Mutational analysis of a minibinder against an AsnC/Lrp protein

The target was the transcription regulator AsnC/Lrp ligand binding domain-containing protein from Chloroflexota.

Target sequence: MTTTAYILIETNVGKSREVAEILRGLEGVQTVDNVTGPYDIITVLSATDLAAVGETVTNNIHVINGITRTVTCLTVGSGQ

Starting sequence of the 75-residue minibinder: SNERYRVVVIPNQEQLLRNLLAVLRNGPPEIVEEALERFDELVDVMKNGSEEEREEAIRKYREYLREALEEIAAQ

Predicted complex (target, then binder):
């Protein structure tokens, strides 16, 4: 199966479009939505397991210029 | 300290996260903004709160999302 993460991203003023386009090019990123409020972007990431989610977030997302903060949201217990 | 990159685990709440996404995709801007403001508050409680505070915050947020989805559907 796959592991899904919901990642909320705040960007520097005026950078959300650029960041969203980079996110859309990343492997495993399922959706990228621009939003309003304390965050600018929500993206849904799927990977083979939790370690792969962590690698994508750390190596490919957190390195994007223009991101000021993120919250990666995971659920455990299989959401039964 | 302010961690730029936070990881939050919300146990057994897969439906809550699916409902959040549904609100963010389908809601008008004012509902989306409120849902995210309240989500940010939930994240703070998950990091800093007692077990009882976390459970109550999850319950309140889940109910808020249910109400928000009902409002969106009524539009």
């Amino acid at each position: 199966m796959t592991t899904t993460a919901y990642i909320l991203i705040e960007t520097n003023v005026g950078k959300s479009r650029e960041v969203a386009e980079i996110l859309r090019g990343l492997e495993g990123v399922q959706t990228v939505d621009n939003v309003t409020g304390p965050y600018d972007i929500i993206t849904v990431l799927s990977a083979t397991d939790l370690a792969a989610v962590g690698e994508t977030v750390t190596n490919n997302i957190h390195v994007i210029n223009g991101i000021t903060r993120t919250v990666t949201c995971l659920t455990v217990g299989s959401g039964q | 300290s302010n961690e730029r990159y936070r990881v939050v685990v919300i146990p057994n709440q897969e439906q809550l996260l699916r409902n959040l996404l549904a609100v963010l995709r389908n809601g008008p801007p004012e509902i989306v903004e409120e849902a995210l403001e309240r989500f940010d508050e939930l994240v703070d409680v998950m990091k800093n709160g007692s077990e009882e505070e976390r459970e109550e915050a999850i319950r309140k947020y889940r109910e808020y999302l249910r109400e928000a989805l009902e409002e969106i559907a009524a539009q």

All structures, and all gains, losses and neutral effects described here, were estimated by computation rather than measured.

The first trial made E33R in the binder's second helix, where the glutamate lay against target G37. Predicted affinity rose, and the mutation was kept. The arginine covered both T36 and G37 of the target, suggesting that its longer side chain fitted this loop more fully.

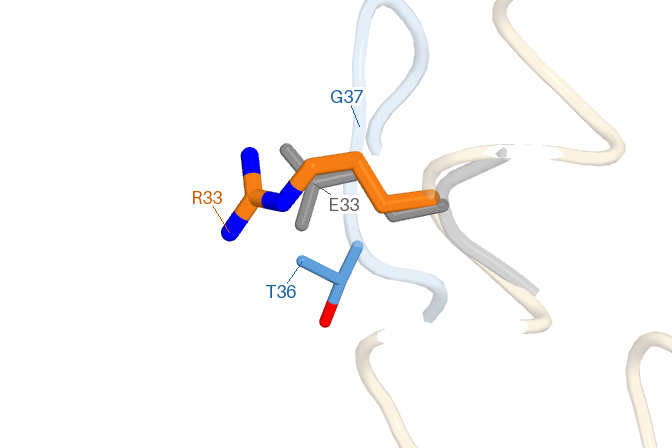
E33R beside target T36 and G37, with the old side chain gray, the new one orange and target residues blue. Only one of the repeated predictions is pictured each time, with dashes for its possible hydrogen bonds; the text goes by what most predictions agree on, which may be fewer bonds.

Trial 2 introduced K47L in the same helix, replacing a lysine with no lasting target contact. Predicted affinity rose again, and L47 was carried forward. The leucine made no stable contact either, so the interface did not explain the gain.

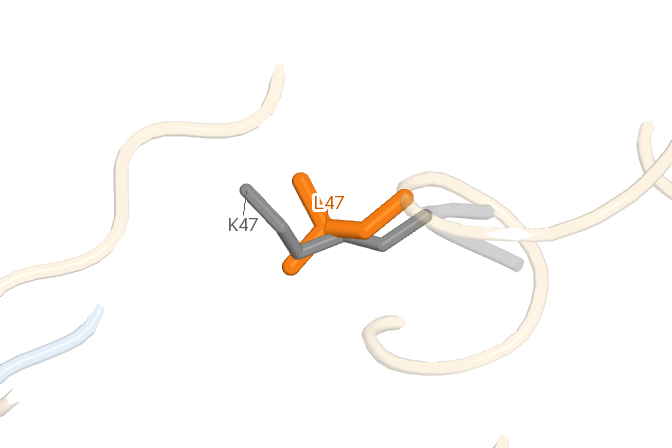
K47L, with no target residue near enough to be drawn.

In trial 3, L21N replaced a first-helix leucine that rested on target Y6 and I42. Predicted affinity fell, and the leucine stayed. Asparagine reached Y6 but not I42, probably because a short, polar side chain suited this hydrophobic surface poorly.

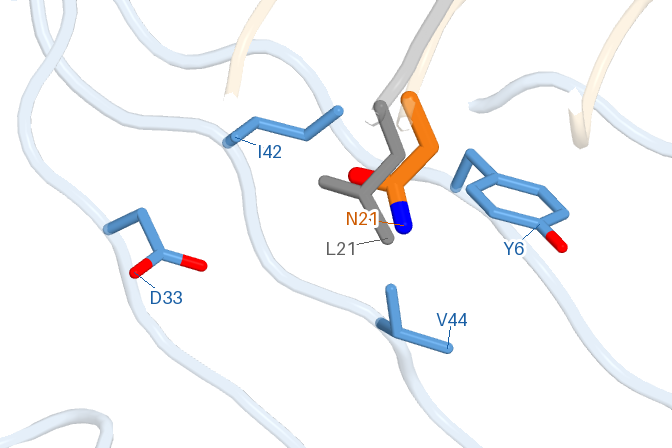
L21N with target Y6, D33, I42 and V44.

Trial 4 tested L36K in the second helix, where leucine lay against target V35, P38 and Y39. The mutation was dropped after predicted affinity fell. Lysine hydrogen-bonded to the target backbone at T36 and Y39 but lost V35. The new bonds apparently did not repay the cost of placing a charge in a largely nonpolar site.

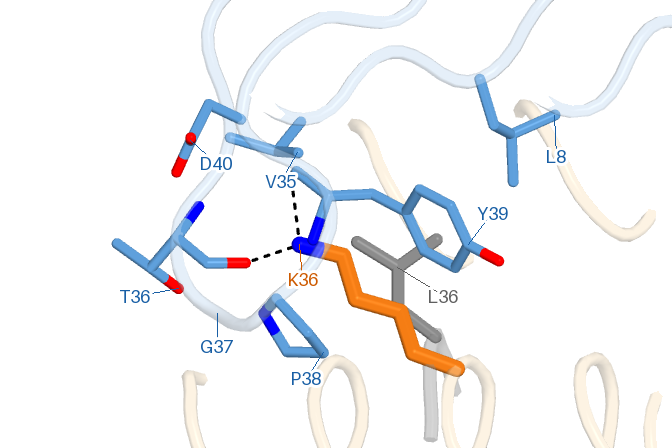
L36K beside target L8 and the target loop around V35, P38 and Y39.

Trial 5 made I10F in the binder's strand, at a residue whose backbone paired with target L74. Predicted affinity rose, and F10 joined the best design so far. Phenylalanine preserved the pairing, added a backbone hydrogen bond to target T75, and took over from binder V8 in contacting target C73. Its ring may have filled that space better.

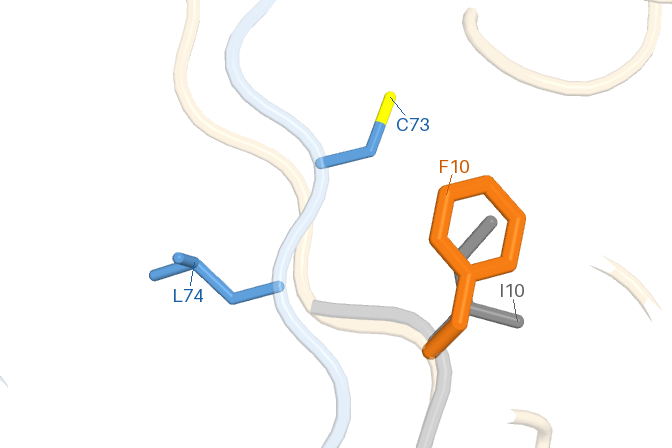
I10F with target C73 and L74.

Trial 6 combined R4G, Y5N and F10P. Binder R4 had contacted the target from I67 to T70, Y5 had touched target H62 and T70, and F10 had engaged target C73 to T75. Predicted affinity fell sharply, and none of the three was kept. G4 retained only its backbone bond to target T70, N5 hydrogen-bonded to target H62 and T70, and P10 scarcely reached target L74. Proline lacks the amide hydrogen used in strand pairing, making it a plausible cause, although its effect was not isolated.

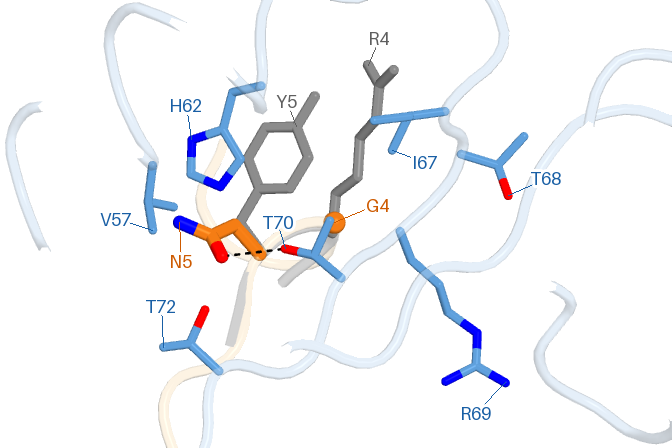
Y5N and R4G near target H62, I67, T68, R69 and T70.

Trial 7 brought L21W, L24A and N26Q into the first helix. L21 had touched target Y6 and I42, L24 had touched target V35 and I42, and N26 had no regular partner. Predicted affinity rose, and all three were retained. Tryptophan spread across the target strands at Y6 to L8 and I42 to V44, while A24 largely withdrew and Q26 stayed free. The broad ring may have used room left by alanine, but no single mutation could be credited.

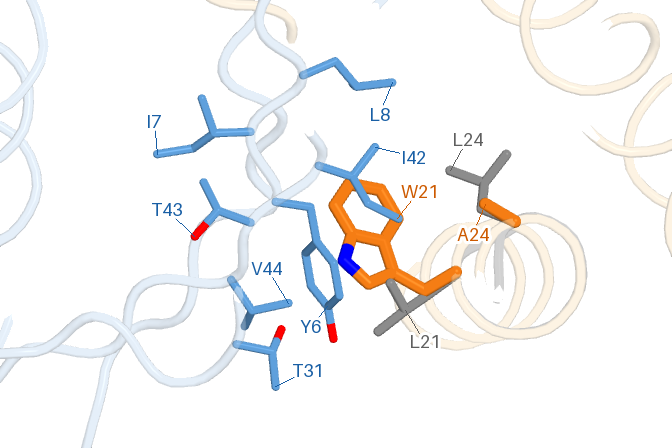
L21W and L24A over target Y6 to L8, T31 and I42 to V44.

In trial 8, R18V replaced a first-helix arginine that only grazed target Y6. Predicted affinity held steady, so R18 remained. Valine brushed Y6 just as lightly, consistent with a peripheral position.

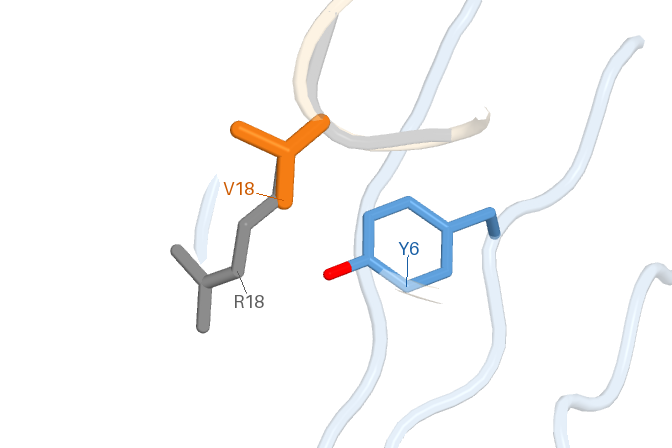
R18V beside target Y6.

Trial 9 made Y5D in the strand, where tyrosine lay on target H62 and T70 and hydrogen-bonded to the H62 backbone. With predicted affinity essentially unchanged, Y5 was kept. Aspartate still touched H62 and bonded to T70, perhaps trading one polar contact for another.

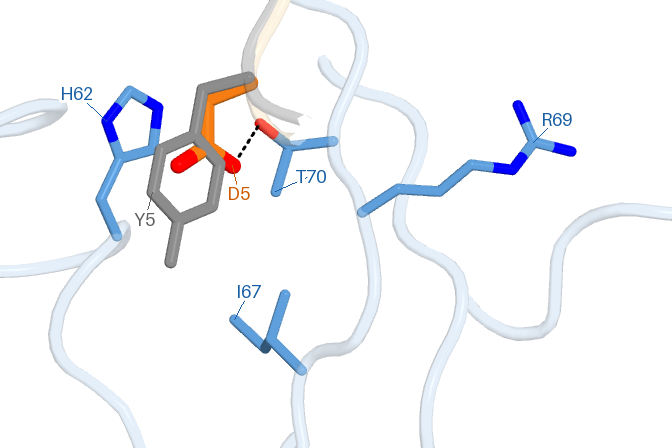
Y5D with target H62, I67, R69 and T70.

Trial 10 tested R4Y just before the strand, where arginine rested on target T68 and R69 and paired with the T70 backbone. Predicted affinity stayed level, and the mutation was not adopted. Tyrosine kept the R69 contact and the pairing, suggesting that a positive charge was unnecessary here.

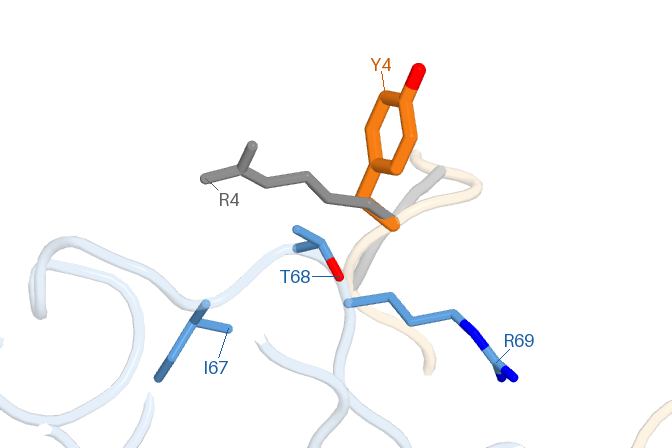
R4Y with target I67, T68 and R69.

In trial 11, V9L altered a strand residue in marginal contact with target L74 and V76. There was no clear change in predicted affinity, and V9 stayed. Leucine settled against L74, but this extra nonpolar contact seemed to add little.

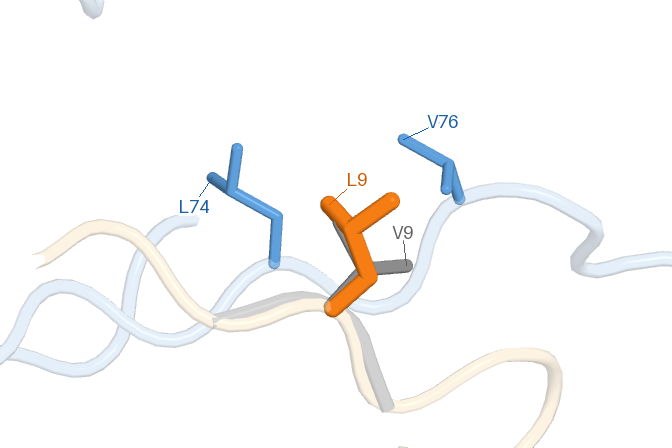
V9L beside target L74 and V76.

Trial 12 introduced R6E at a strand position paired with the backbones of target T70 and T72. Predicted affinity hardly moved, leaving R6 in place. Glutamate preserved the pairing and formed a salt bridge with target R69, whose benefit may have been offset by the cost of shedding water.

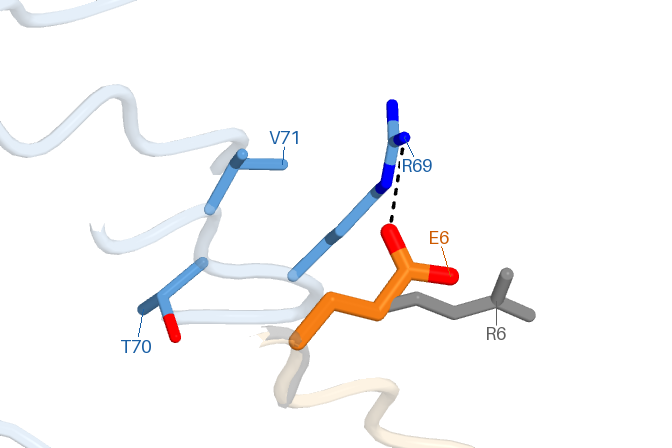
R6E with target R69, T70 and V71.

Trial 13 made R18E, at the binder arginine that lightly touched target Y6. Predicted affinity was about the same, and the mutation was set aside. Glutamate also only skimmed Y6, while binder E14 lost its contacts with that residue. The charge at position 18 appeared unimportant.

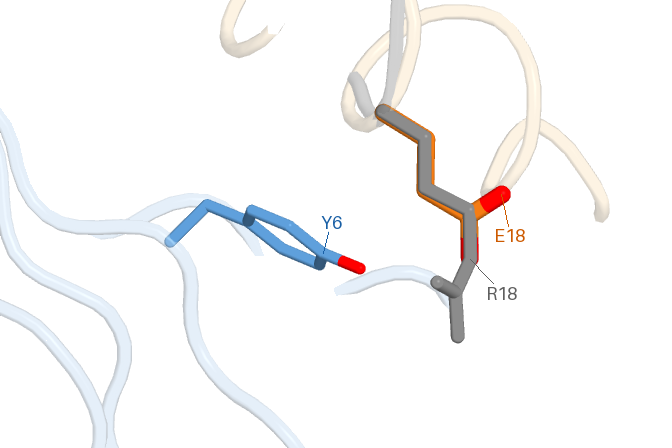
R18E beside target Y6.

In trial 14, V8I changed a strand residue bonded through its backbone to target T72 and L74. The effect on predicted affinity was neutral, and V8 remained. Isoleucine made the same bonds, which presumably gained nothing from a larger side chain.

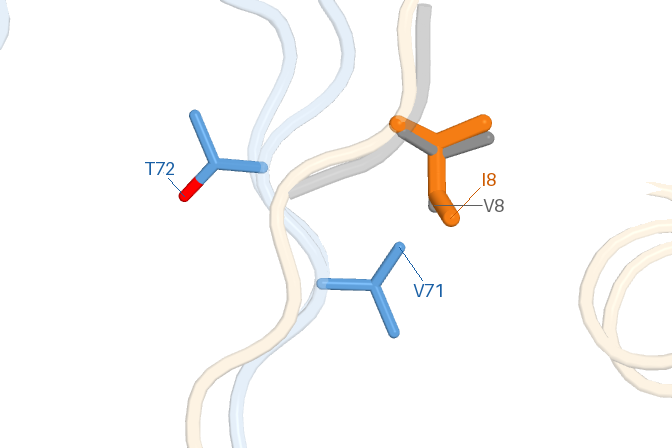
V8I with target V71 and T72.

Trial 15 combined V8I, F10V and L36Y. V8 and F10 had paired with the target strand, F10 also touching target C73, and L36 had rested on target V35, P38 and Y39. Predicted affinity fell steeply, and the set was discarded. V10 lost C73, which I8 picked up, and Y36 additionally reached target L8; binder E14 lost its bonds to target Y6 and T75. Since V8I alone had been neutral, the smaller residue at 10, the bulkier one at 36, or both were the likelier causes.

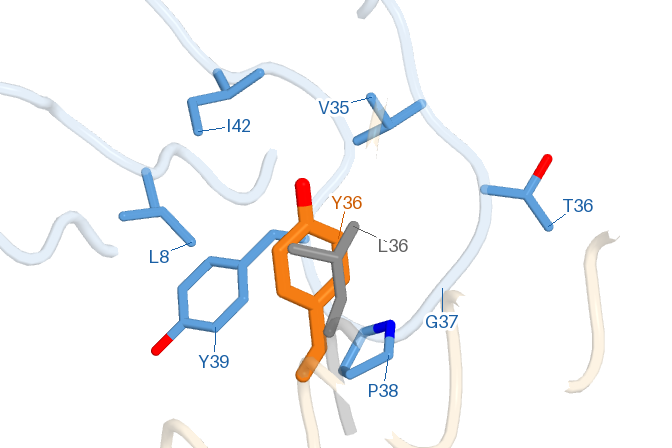
L36Y among target L8, V35, P38, Y39 and I42.

Trial 16 tested P11A in the loop after the strand, where proline just reached target V76. Predicted affinity showed little change, and P11 was retained. Alanine made the same faint contact, suggesting that the proline ring contributed little.

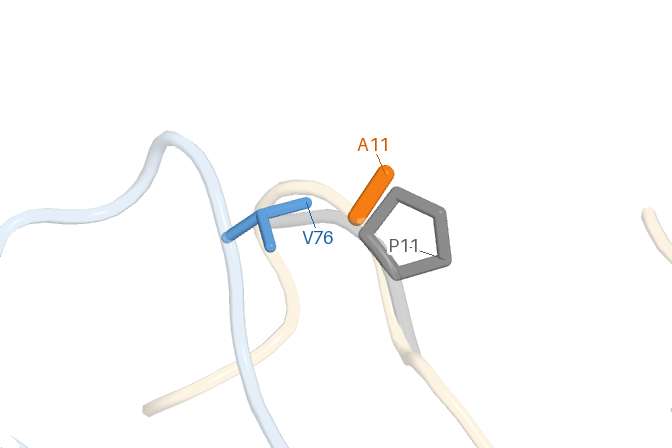
P11A beside target V76.

Trial 17 joined R4D, F10L and D40E. R4 had contacted target T68 to T70, F10 had engaged target C73 and L74, and binder D40 had made a hydrogen bond to target Y39 and a salt bridge to target R69. Predicted affinity remained level, and the best design so far stood. D4 lost T68, L10 ceded C73 to binder V8, and E40 lost the Y39 hydrogen bond. The backbone pairing and salt bridge survived, which may explain the tolerance.

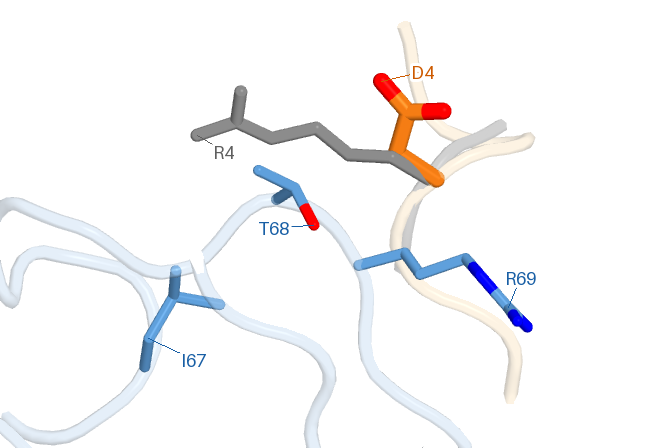
R4D with target I67, T68 and R69.

Trial 18 made Y5N, V9F and W21L. Y5 had touched target H62 and T70, V9 had grazed target L74 and V76, and W21 had covered the target strands around Y6 and I42. Predicted affinity neither rose nor fell appreciably, and none was adopted. N5 bonded to T70, F9 lay on L74 and V76, and L21 reached only Y6 and I42. Either gains elsewhere offset the smaller footprint at 21, or leucine served about as well as tryptophan.

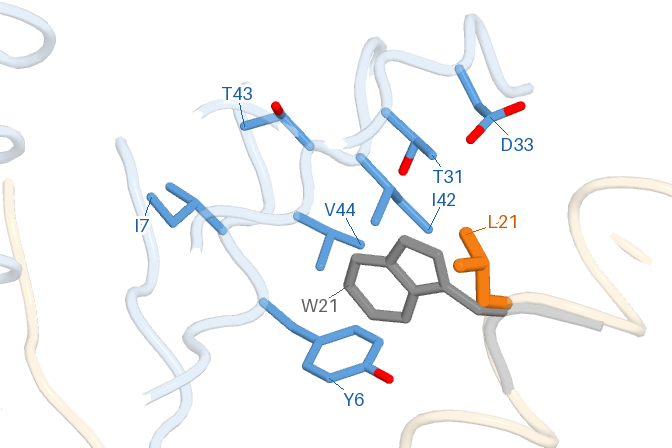
W21L with target Y6, I7, T31, D33 and I42 to V44.

In trial 19, L17F replaced a first-helix leucine lying against target Y6, C73 and T75. Predicted affinity was much as before, so L17 stayed. Phenylalanine met the same residues, suggesting room for either hydrophobic side chain.

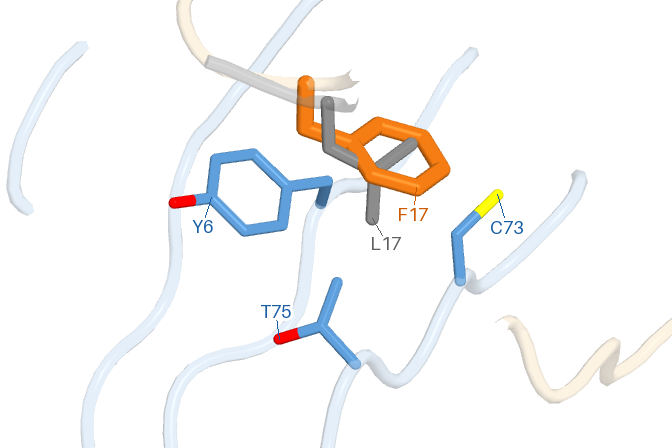
L17F with target Y6, C73 and T75.

The best design overall came from trial 7 and carried I10F, L21W, L24A, N26Q, E33R and K47L. Its predicted affinity was far above that of the start, and its interface was modelled with confidence.

Final sequence: SNERYRVVVFPNQEQLLRNLWAVARQGPPEIVREALERFDELVDVMLNGSEEEREEAIRKYREYLREALEEIAAQ

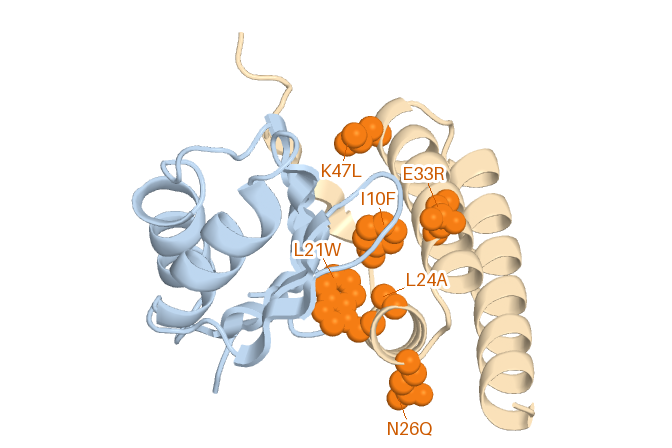
The final complex, with the target pale blue, the binder pale orange and side chains that differ from the start as orange spheres.

Taken together, the predictions favored a binder whose backbone at positions 4, 6, 8 and 10 paired with target T70, T72 and L74. Side chains were fairly interchangeable at 4, 5, 6, 8 and 9, as at the peripheral positions 11 and 18. Position 10 favored phenylalanine over isoleucine and tolerated leucine in one combination, whereas proline and valine appeared only in combinations whose predicted affinity fell sharply.

On the helices, the predictions favored sizeable hydrophobic residues at 17 and 21, over the target surface around Y6, I42 and C73, with arginine at 33 and leucine at 36 against the target loop from V35 to Y39. Leucine was also preferred at 47, without a steady target contact. Binder F39 and V43 added nonpolar contacts, and binder R25 and D40 formed salt bridges with target D33 and R69, respectively, though none of these was tested alone. The predictions argued against a small polar residue at 21 and lysine at 36 and, less certainly, against tyrosine at 36 or any break in the strand pairing.